A tyrosine on a strand of the target, a lipocalin-like domain-containing protein from Bacteroides, offers a binder both a broad aromatic face and a polar hydroxyl. The site around it mixes hydrophobic side chains with acidic ones. All structures and changes in binding described here come from computation, and none has been tested at the bench.

The target sequence is: MKKGILLLFVALMAFTSCGEKFGHRYLDGMWQMQRIEYKDGNAETPLDTYFSFQMDIINLRRYGEFYGTYTYENDSMHIQILDATAEQMKTFGMDARVQDFAVEKLNSNKLILRSDYARLELRKY

The starting design, a minibinder of 65 residues, is: SFEAAKKEFRELAEEFKELAKESPTNQRRAEILLGIAPKSEAPAQALIELVQFFMEKHKKEQAQQ

Computed backbone of the complex, before any changes:
């Protein structure tokens, strides 16, 4: 049952690839935070934290749930979360609701995002 | 109320779907937004803002054509 739902999701992604590109082809789906590395050398492993991407929509989930938009061009990602405070965003390794990231790695398995505030390591879920 | 705000979100997402009926991309966005409504724990006002963001983006793109 769950595998059938996942297979349908993959098929829908293939059909929706005609038209505008919204990111790298591996990006769509759910990513589990493995590590947040801060500027001062401190780090967290908040495994209950998820980033999800579909088209140009992003979802952040941990204790709460937040939606926003993103763009991805030239290994740069711009995230804009709607109706959130900077303090709420810190639980996701962001210091504001609008954050620019360099995409240091993106493949089928791993996503690494770096900003001036933190480096985020995520695994495909 | 919570249910009234969720109803407003769904109605706005349906309005967006009709507004952008000639855009396959925006039709897909509208369907994603409508699928969010029954499952999301996000405040309904934030979801309304998300729909409004895409509606305004669509109107700007139409005005540039």
């Amino acid at each position: 049952m769950k595998k059938g739902i996942l297979l349908l999701f993959v098929a829908l992604m293939a059909f929706t690839s005609c038209g505008e590109k919204f990111g790298h082809r591996y990006l769509d789906g759910m990513w589990q935070m493995q590590r947040i590395e801060y500027k001062d050398g401190n780090a967290e492993t908040p495994l209950d934290t998820y980033f999800s991407f579909q088209m140009d929509i992003i979802n952040l989930r941990r204790y709460g749930e937040f939606y926003g938009t993103y763009t991805y061009e030239n290994d740069s990602m711009h995230i804009q979360i709607l109706d959130a405070t900077a303090e709420q965003m810190k639980t996701f390794g962001m210091d504001a609701r609008v954050q620019d990231f360099a995409v240091e790695k993106l493949n089928s398995n791993k996503l690494i995002l770096r900003s001036d505030y933190a480096r985020l390591e995520l695994r495909k879920y | 109320s919570f249910e009234a705000a969720k109803k407003e979100f769904r109605e706005l997402a349906e309005e967006f779907k009709e507004l952008a009926k000639e855009s396959p991309t925006n039709q897909r966005r509208a369907e994603i937004l409508l699928g969010i409504a029954p499952k999301s724990e996000a405040p309904a006002q934030a979801l309304i803002e998300l729909v409004q963001f895409f509606m305004e983006k669509h109107k700007k793109e139409q005005a540039q054509q």

On the binder's helix 2, T25, R28, R29 and I32 cover a patch formed by target F22, Q54, M55 and I57, and R29 makes a salt bridge with target D56. Binder residues 40 to 42 hydrogen-bond to target E65. The tyrosine, target Y67, meets the binder's loop residue I36 and its helix 3 residues A42, L47 and L50, while F53 and F54 reach target T69. Each variant is built on and compared with the reference, the best design so far, which at first is this starting design.

The first variant combines I32→G, I36→L, A42→S and E49→W, and its predicted affinity is much lower. No reliable bound arrangement emerges. Glycine removes the side chain that lies against target Q54, M55 and I57, the edits at 36 and 42 alter neighbours of target Y67, and tryptophan adds bulk near target L82 and D83. Any of these could contribute.

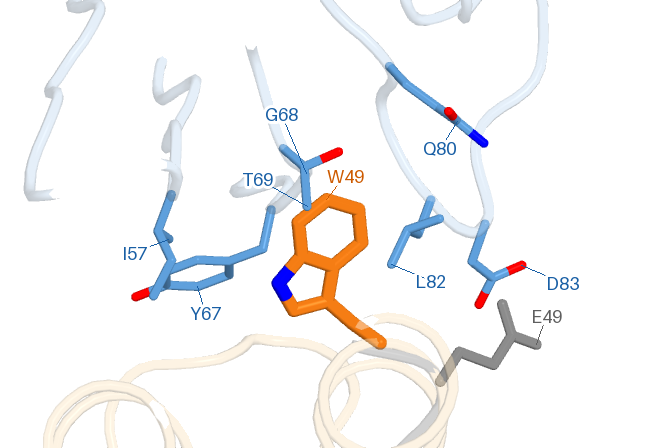
E49→W is shown near target L82 and D83 with the variant laid onto the earlier pose, the old side chain in gray, the new one in orange and target residues in blue. Throughout, dashed lines are the polar contacts of just the one model drawn; only those that persist from model to model count as bonds in the text.

The single edit L50→Y, in helix 3, lowers predicted affinity sharply. Leucine fits against target Y67 and L82, whereas the tyrosine variant cannot be placed on the target with confidence. The space probably cannot hold a larger, rigid ring with a polar tip.

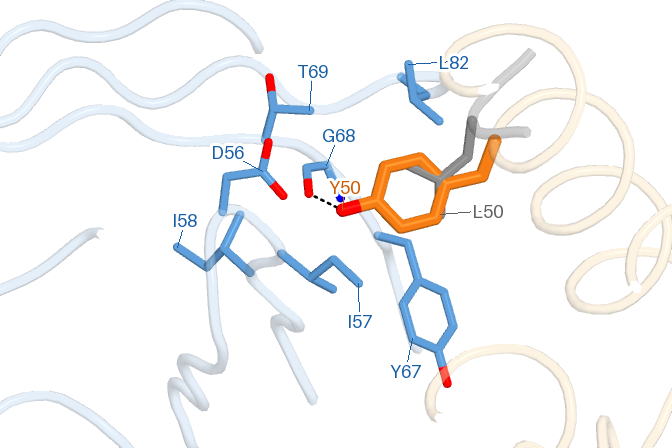
L50→Y is shown among target residues including I57, Y67, G68 and L82.

With L50→E, predicted affinity is again far lower, and the binding mode is uncertain. Glutamate is closer to leucine in size, but would bring a charge against target Y67 and L82. Taken together, the two replacements suggest that this position needs both moderate size and a nonpolar surface.

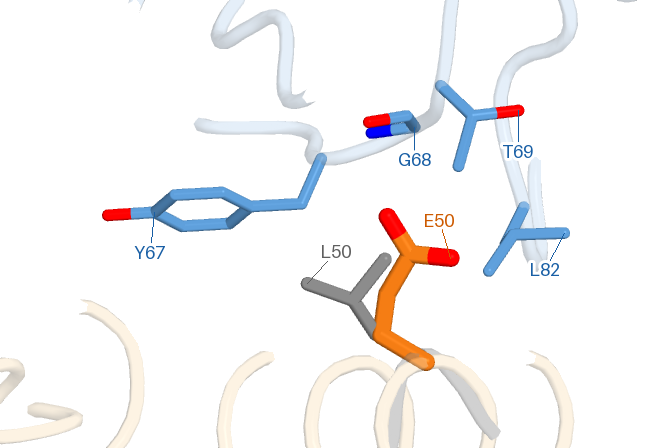
L50→E is laid onto the earlier pose beside target Y67, G68, T69 and L82.

E31→G, in helix 2, gives higher predicted affinity. Neither residue keeps any contact with the target, so the interface does not explain the gain. The variant becomes the reference, and G31 is carried forward.

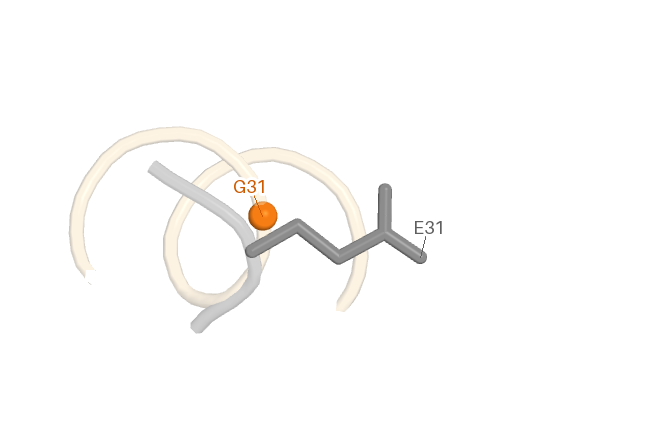
E31→G is shown with no target residue near enough to draw.

One turn along the same helix, G35→E lowers predicted affinity. This position also stays clear of the target before and after the edit. Both results would fit a cost for negative charge near an acidic site, but no contact confirms that idea. G35 stays.

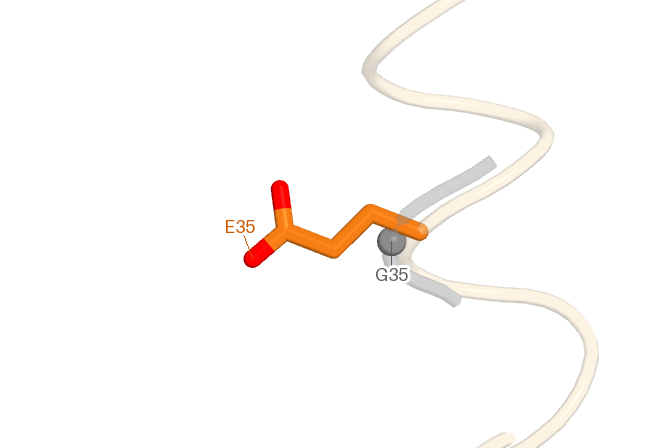
G35→E is shown without target residues, as none lies close by.

Predicted affinity is lower for R28→K, also in helix 2. Lysine keeps the positive charge and still rests on target M55, and binder R29 even gains a salt bridge with target E20. These contacts offer no clear reason for the decline, and the reference keeps arginine.

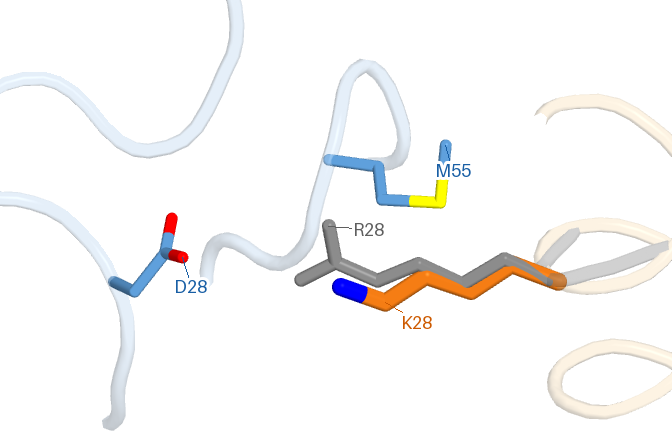
R28→K is shown with target D28 and M55.

In helix 3, A46→N raises predicted affinity. The reference's alanine only grazes target Y67, L82 and D83. Asparagine reaches further, packing against target F66 and Y67 and hydrogen-bonding to the backbone of Y67 and D83. Elsewhere, binder P43 gains contact with target Y67, while binder F54 loses target T69. An amide can both donate and accept hydrogen bonds, which probably suits the accessible backbone here. N46 joins the reference.

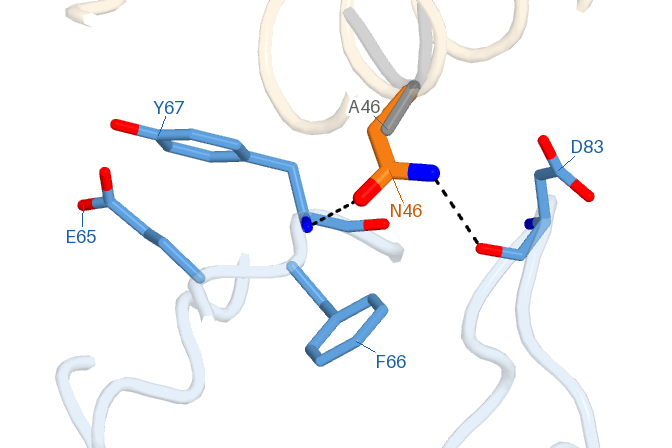
A46→N is shown with target E65, F66, Y67 and D83, the old binder laid onto the new pose.

The next variant carries L33→M, K39→V, E49→V and M55→K in the binder, and predicted affinity is higher. On helix 3, valine 49 keeps the packing against target L82 and D83 while removing a negative charge close to that aspartate. M33 touches target I57 less than leucine does, V39 in the loop brushes target E65, and binder position 55 remains out of contact. Binder L50 and F54 regain target Y67 and T69, respectively, while binder R29 parts from target F22 and P43 from target Y67. Relief of charge repulsion is a plausible explanation, but no edit is tested alone. All four are carried forward.

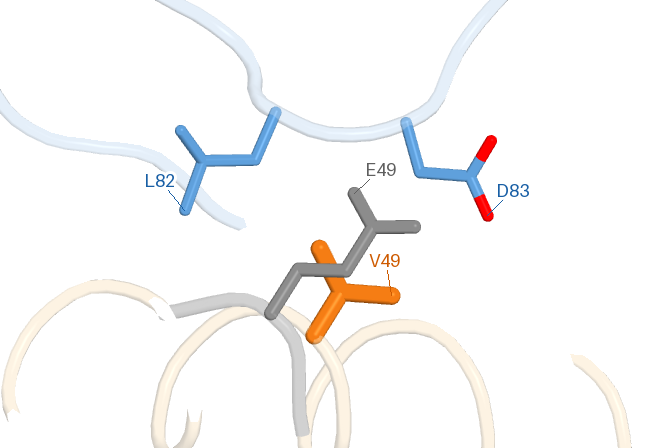
E49→V is shown beside target L82 and D83.

M33→Y, in helix 2, makes predicted affinity much lower. Both side chains merely skim target I57, but contacts change elsewhere. Binder residues 40 to 42 gain hydrogen bonds to target E65, while T25 leaves target M55, P43 leaves target E65, and N46 loses its bond to the backbone of target D83. The ring may act indirectly, by changing how the helices sit. M33 is retained.

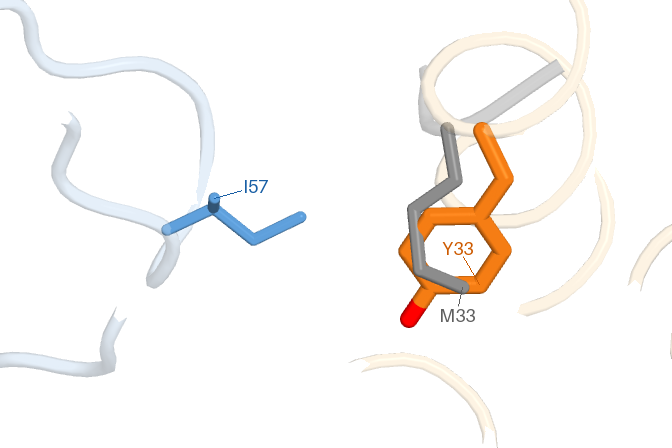
M33→Y is shown next to target I57.

For L47→M, in helix 3, predicted affinity is lower than for the reference. Methionine still lies on target Y67, but binder L50 no longer does. The branched leucine may support the packing around the tyrosine better than a flexible, unbranched chain, and it is kept.

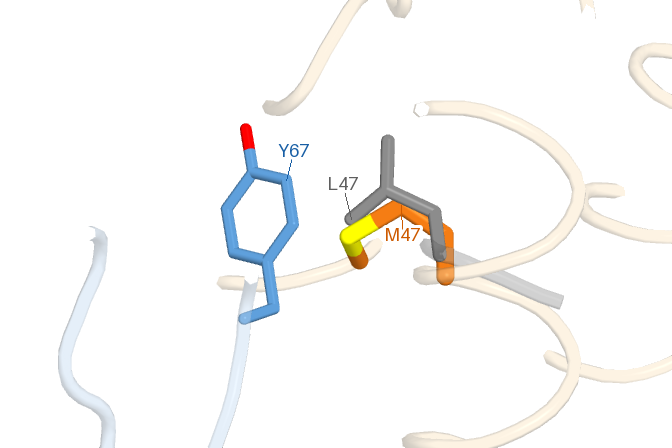
L47→M is shown against target Y67.

Together, I32→G, P43→E, N46→W and H58→F give far lower predicted affinity. The complex has no dependable geometry, so only the old contacts offer clues. Glycine again strips away the packing of I32, glutamate replaces a proline beside the acidic target E65, and tryptophan removes the amide that bonds to the target backbone. Binder H58 has no lasting contact to lose. The effects cannot be separated, and none of the edits is kept.

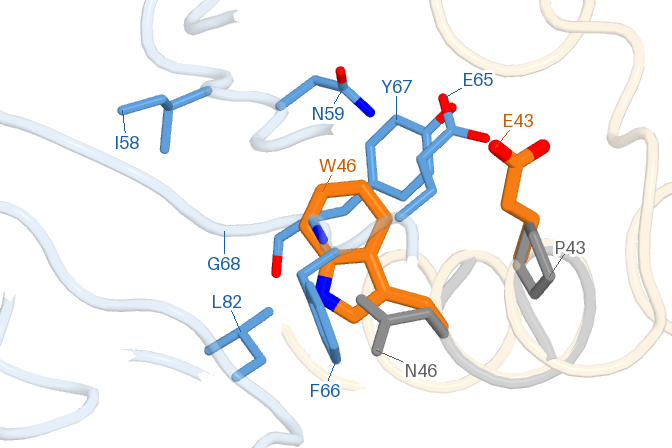
N46→W and P43→E are laid onto the earlier pose near target E65, F66, Y67 and L82.

F54→T, in helix 3, leads to lower predicted affinity. The phenylalanine ring spans target D56, I57 and T69, whereas threonine makes no persistent contact, and binder L50 also loses touch with target G68. Threonine appears too short to cross the gap, so F54 remains.

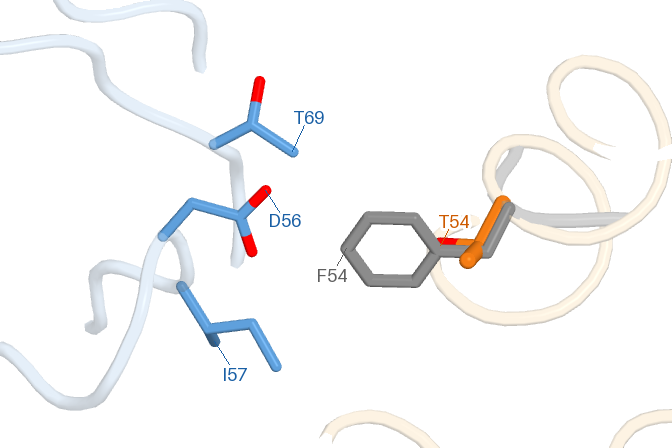
F54→T is shown with target D56, I57 and T69.

Predicted affinity drops steeply with L47→Y. The new tyrosine packs on target Y67, as leucine does, and adds a hydrogen bond to it, so the contacts alone do not account for the loss. The ring may fit awkwardly, or its hydroxyl may give up more in leaving water than the bond repays. An added hydrogen bond is no guarantee of a better design.

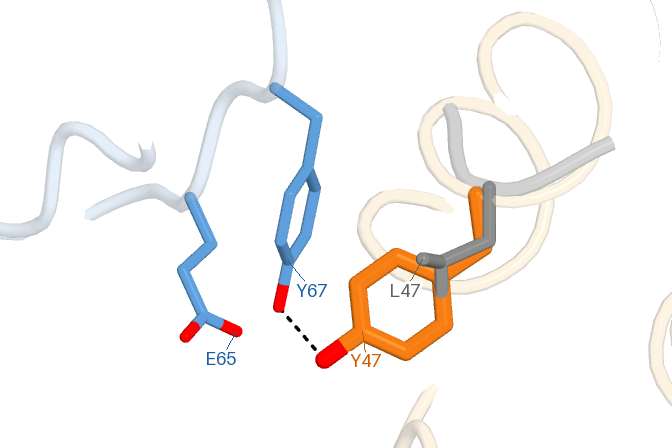
L47→Y is shown with target E65 and Y67, the old binder laid onto the new pose.

A variant with T25→I, R28→N, V39→A and L47→F has much lower predicted affinity. I25 keeps target F22 but loses target M55, and A39 gives up a glancing contact with target E65. N28 and F47 still meet target M55 and Y67, respectively. Binder N46, though unedited, trades its hydrogen bonds to the backbone of target Y67 and D83 for bonding to that of E65. This rearrangement may be costly, but it cannot be assigned to one edit. The reference stands.

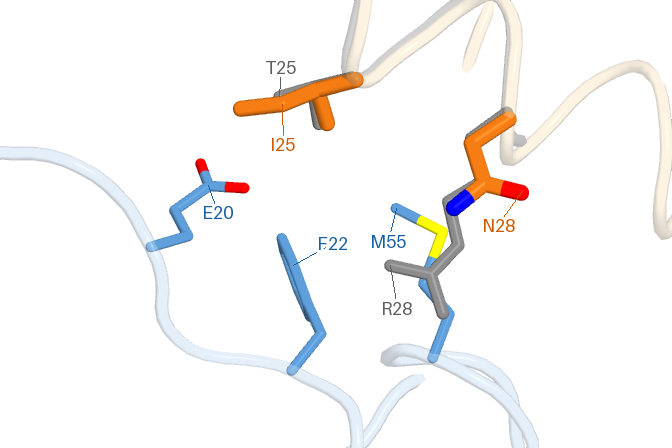
T25→I and R28→N are shown with target E20, F22 and M55.

In the loop after helix 2, I36→F lowers predicted affinity. Phenylalanine keeps the contact with target Y67 and extends to target N59. Binder R29 gains packing on target I57, and binder S40 and E41 gain hydrogen bonds to target Y67 and E65. However, binder T25, P43 and N46 lose their packing on target M55, E65 and F66, respectively. The larger side chain seems to win new contacts at the expense of more useful ones, and I36 stays.

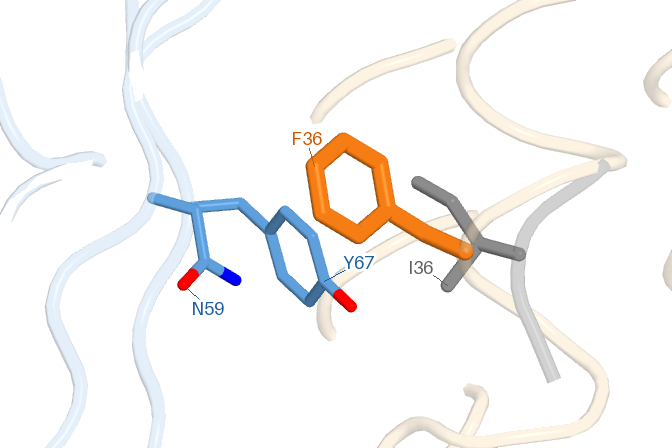
I36→F is shown beside target N59 and Y67.

R28→K, now made in the updated reference, leaves predicted affinity about the same. Either side chain lies against target M55, and arginine is retained. The same edit is unfavorable in the earlier reference, so its effect may depend on the surrounding sequence.

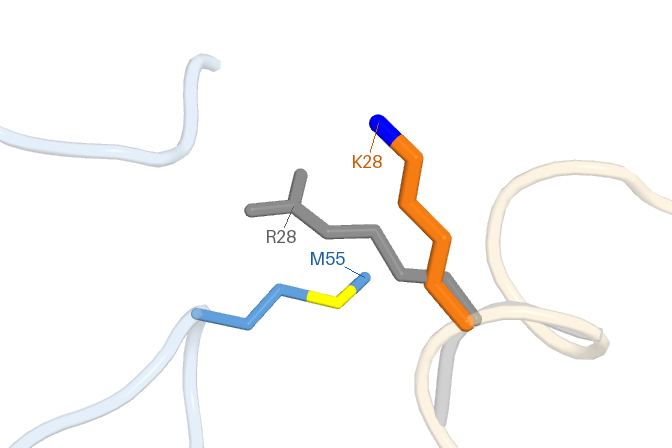
R28→K is shown beside target M55.

Combining R29→K, I32→Q, F53→I and F54→V makes predicted affinity far lower. No convincing placement on the target is found. The edits alter the salt-bridge partner of target D56, put a polar group by target M55 and I57, and replace the rings that cover target D56, I57, T69 and L82 with smaller side chains. Lost hydrophobic packing is a likely cause, although each edit's share is unknown. The variant is set aside.

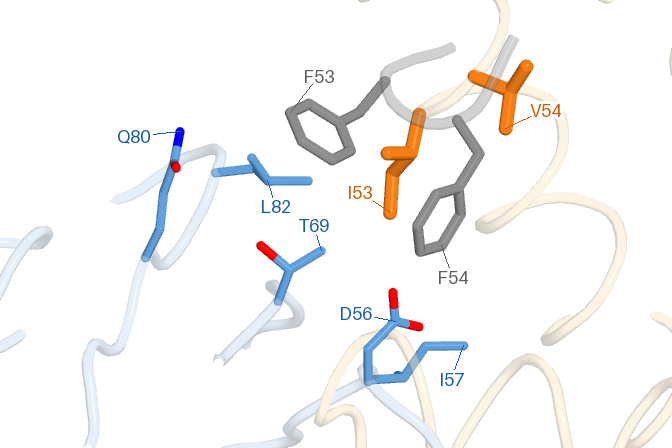
F54→V and F53→I are laid onto the earlier pose near target D56, I57, T69 and L82.

R28→G brings a large fall in predicted affinity. Glycine hardly reaches target M55, and the binder shifts on the target. As with M33→Y, binder residues 40 to 42 gain hydrogen bonds to target E65, while T25 and P43 lose packing and N46 loses its bond to the backbone of target D83. Since lysine is better tolerated, a long side chain on target M55 probably helps to seat helix 2, which glycine may also make more flexible. R28 stays.

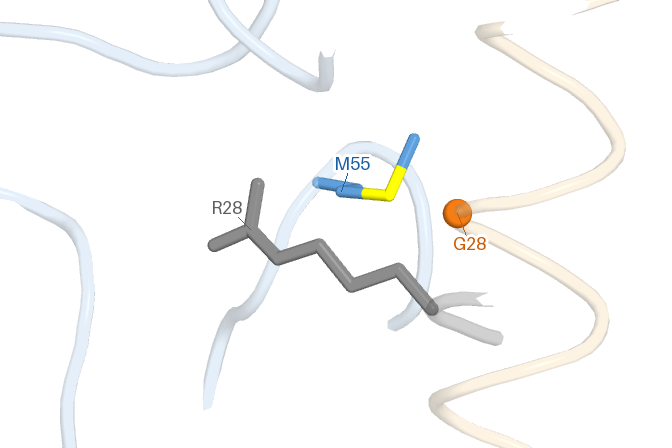
R28→G is shown with target M55.

With N46→H, predicted affinity is essentially unchanged. Histidine keeps the packing on target F66 and the bond to the backbone of target D83. It gives up the contacts with target Y67, but adds packing and hydrogen bonding to D83. The exchange appears roughly even, and the reference keeps asparagine.

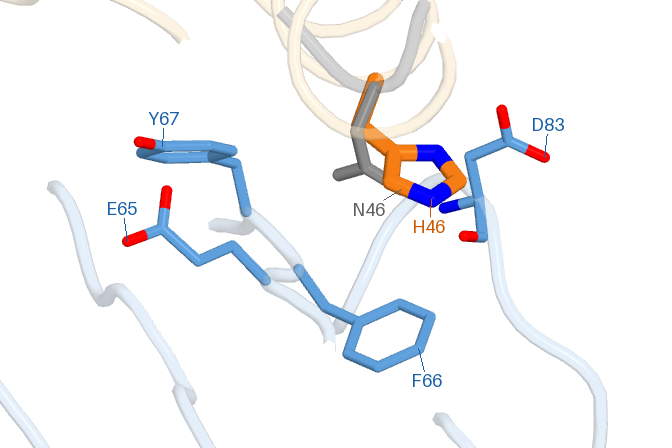
N46→H is shown among target E65, F66, Y67 and D83.

The best design overall carries E31→G, L33→M, K39→V, A46→N, E49→V and M55→K. Its predicted affinity is much higher than that of the starting design, and its interface is modelled with confidence.

Its sequence is: SFEAAKKEFRELAEEFKELAKESPTNQRRAGIMLGIAPVSEAPAQNLIVLVQFFKEKHKKEQAQQ

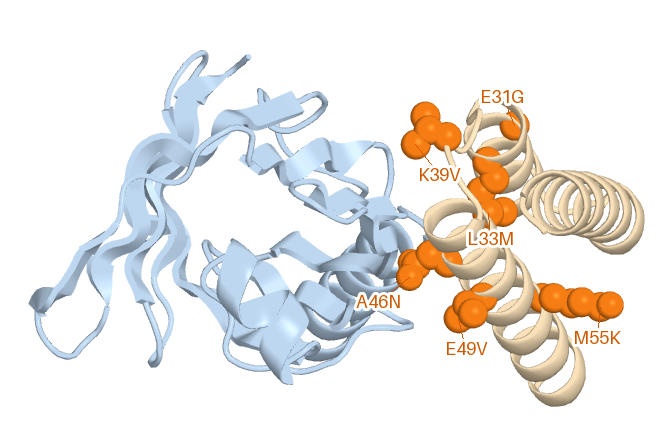
The whole final complex is shown with the target in pale blue, the binder in pale orange and the side chains that differ from the start as orange spheres.

The predictions favor a binder with closely fitted hydrophobic side chains, supported by well-placed polar ones. On helix 2, this means T25 against target F22 and M55, a long side chain such as arginine at 28 over target M55, R29 paired with target D56, and I32 on target Q54, M55 and I57. Of these, only position 28 is tested alone. Around target Y67, the favored residues are branched and aliphatic: isoleucine at binder position 36 and leucine at 47 and 50. Position 46 suits asparagine or histidine, which can hydrogen-bond to the target backbone. Helix 3 completes the interface with P43 on target E65, an uncharged V49 beside target L82 and D83, and the rings of F53 and F54 over target T69 and its neighbours.

The predictions disfavor aromatic replacements at binder positions 33, 36, 47 and 50, methionine at 47, glutamate at 35 or 50, and short side chains at 28 or 54. They give no consistent reward for extra contacts, particularly where these come at the cost of existing packing or of the hydrogen bonding between position 46 and the backbone of target D83.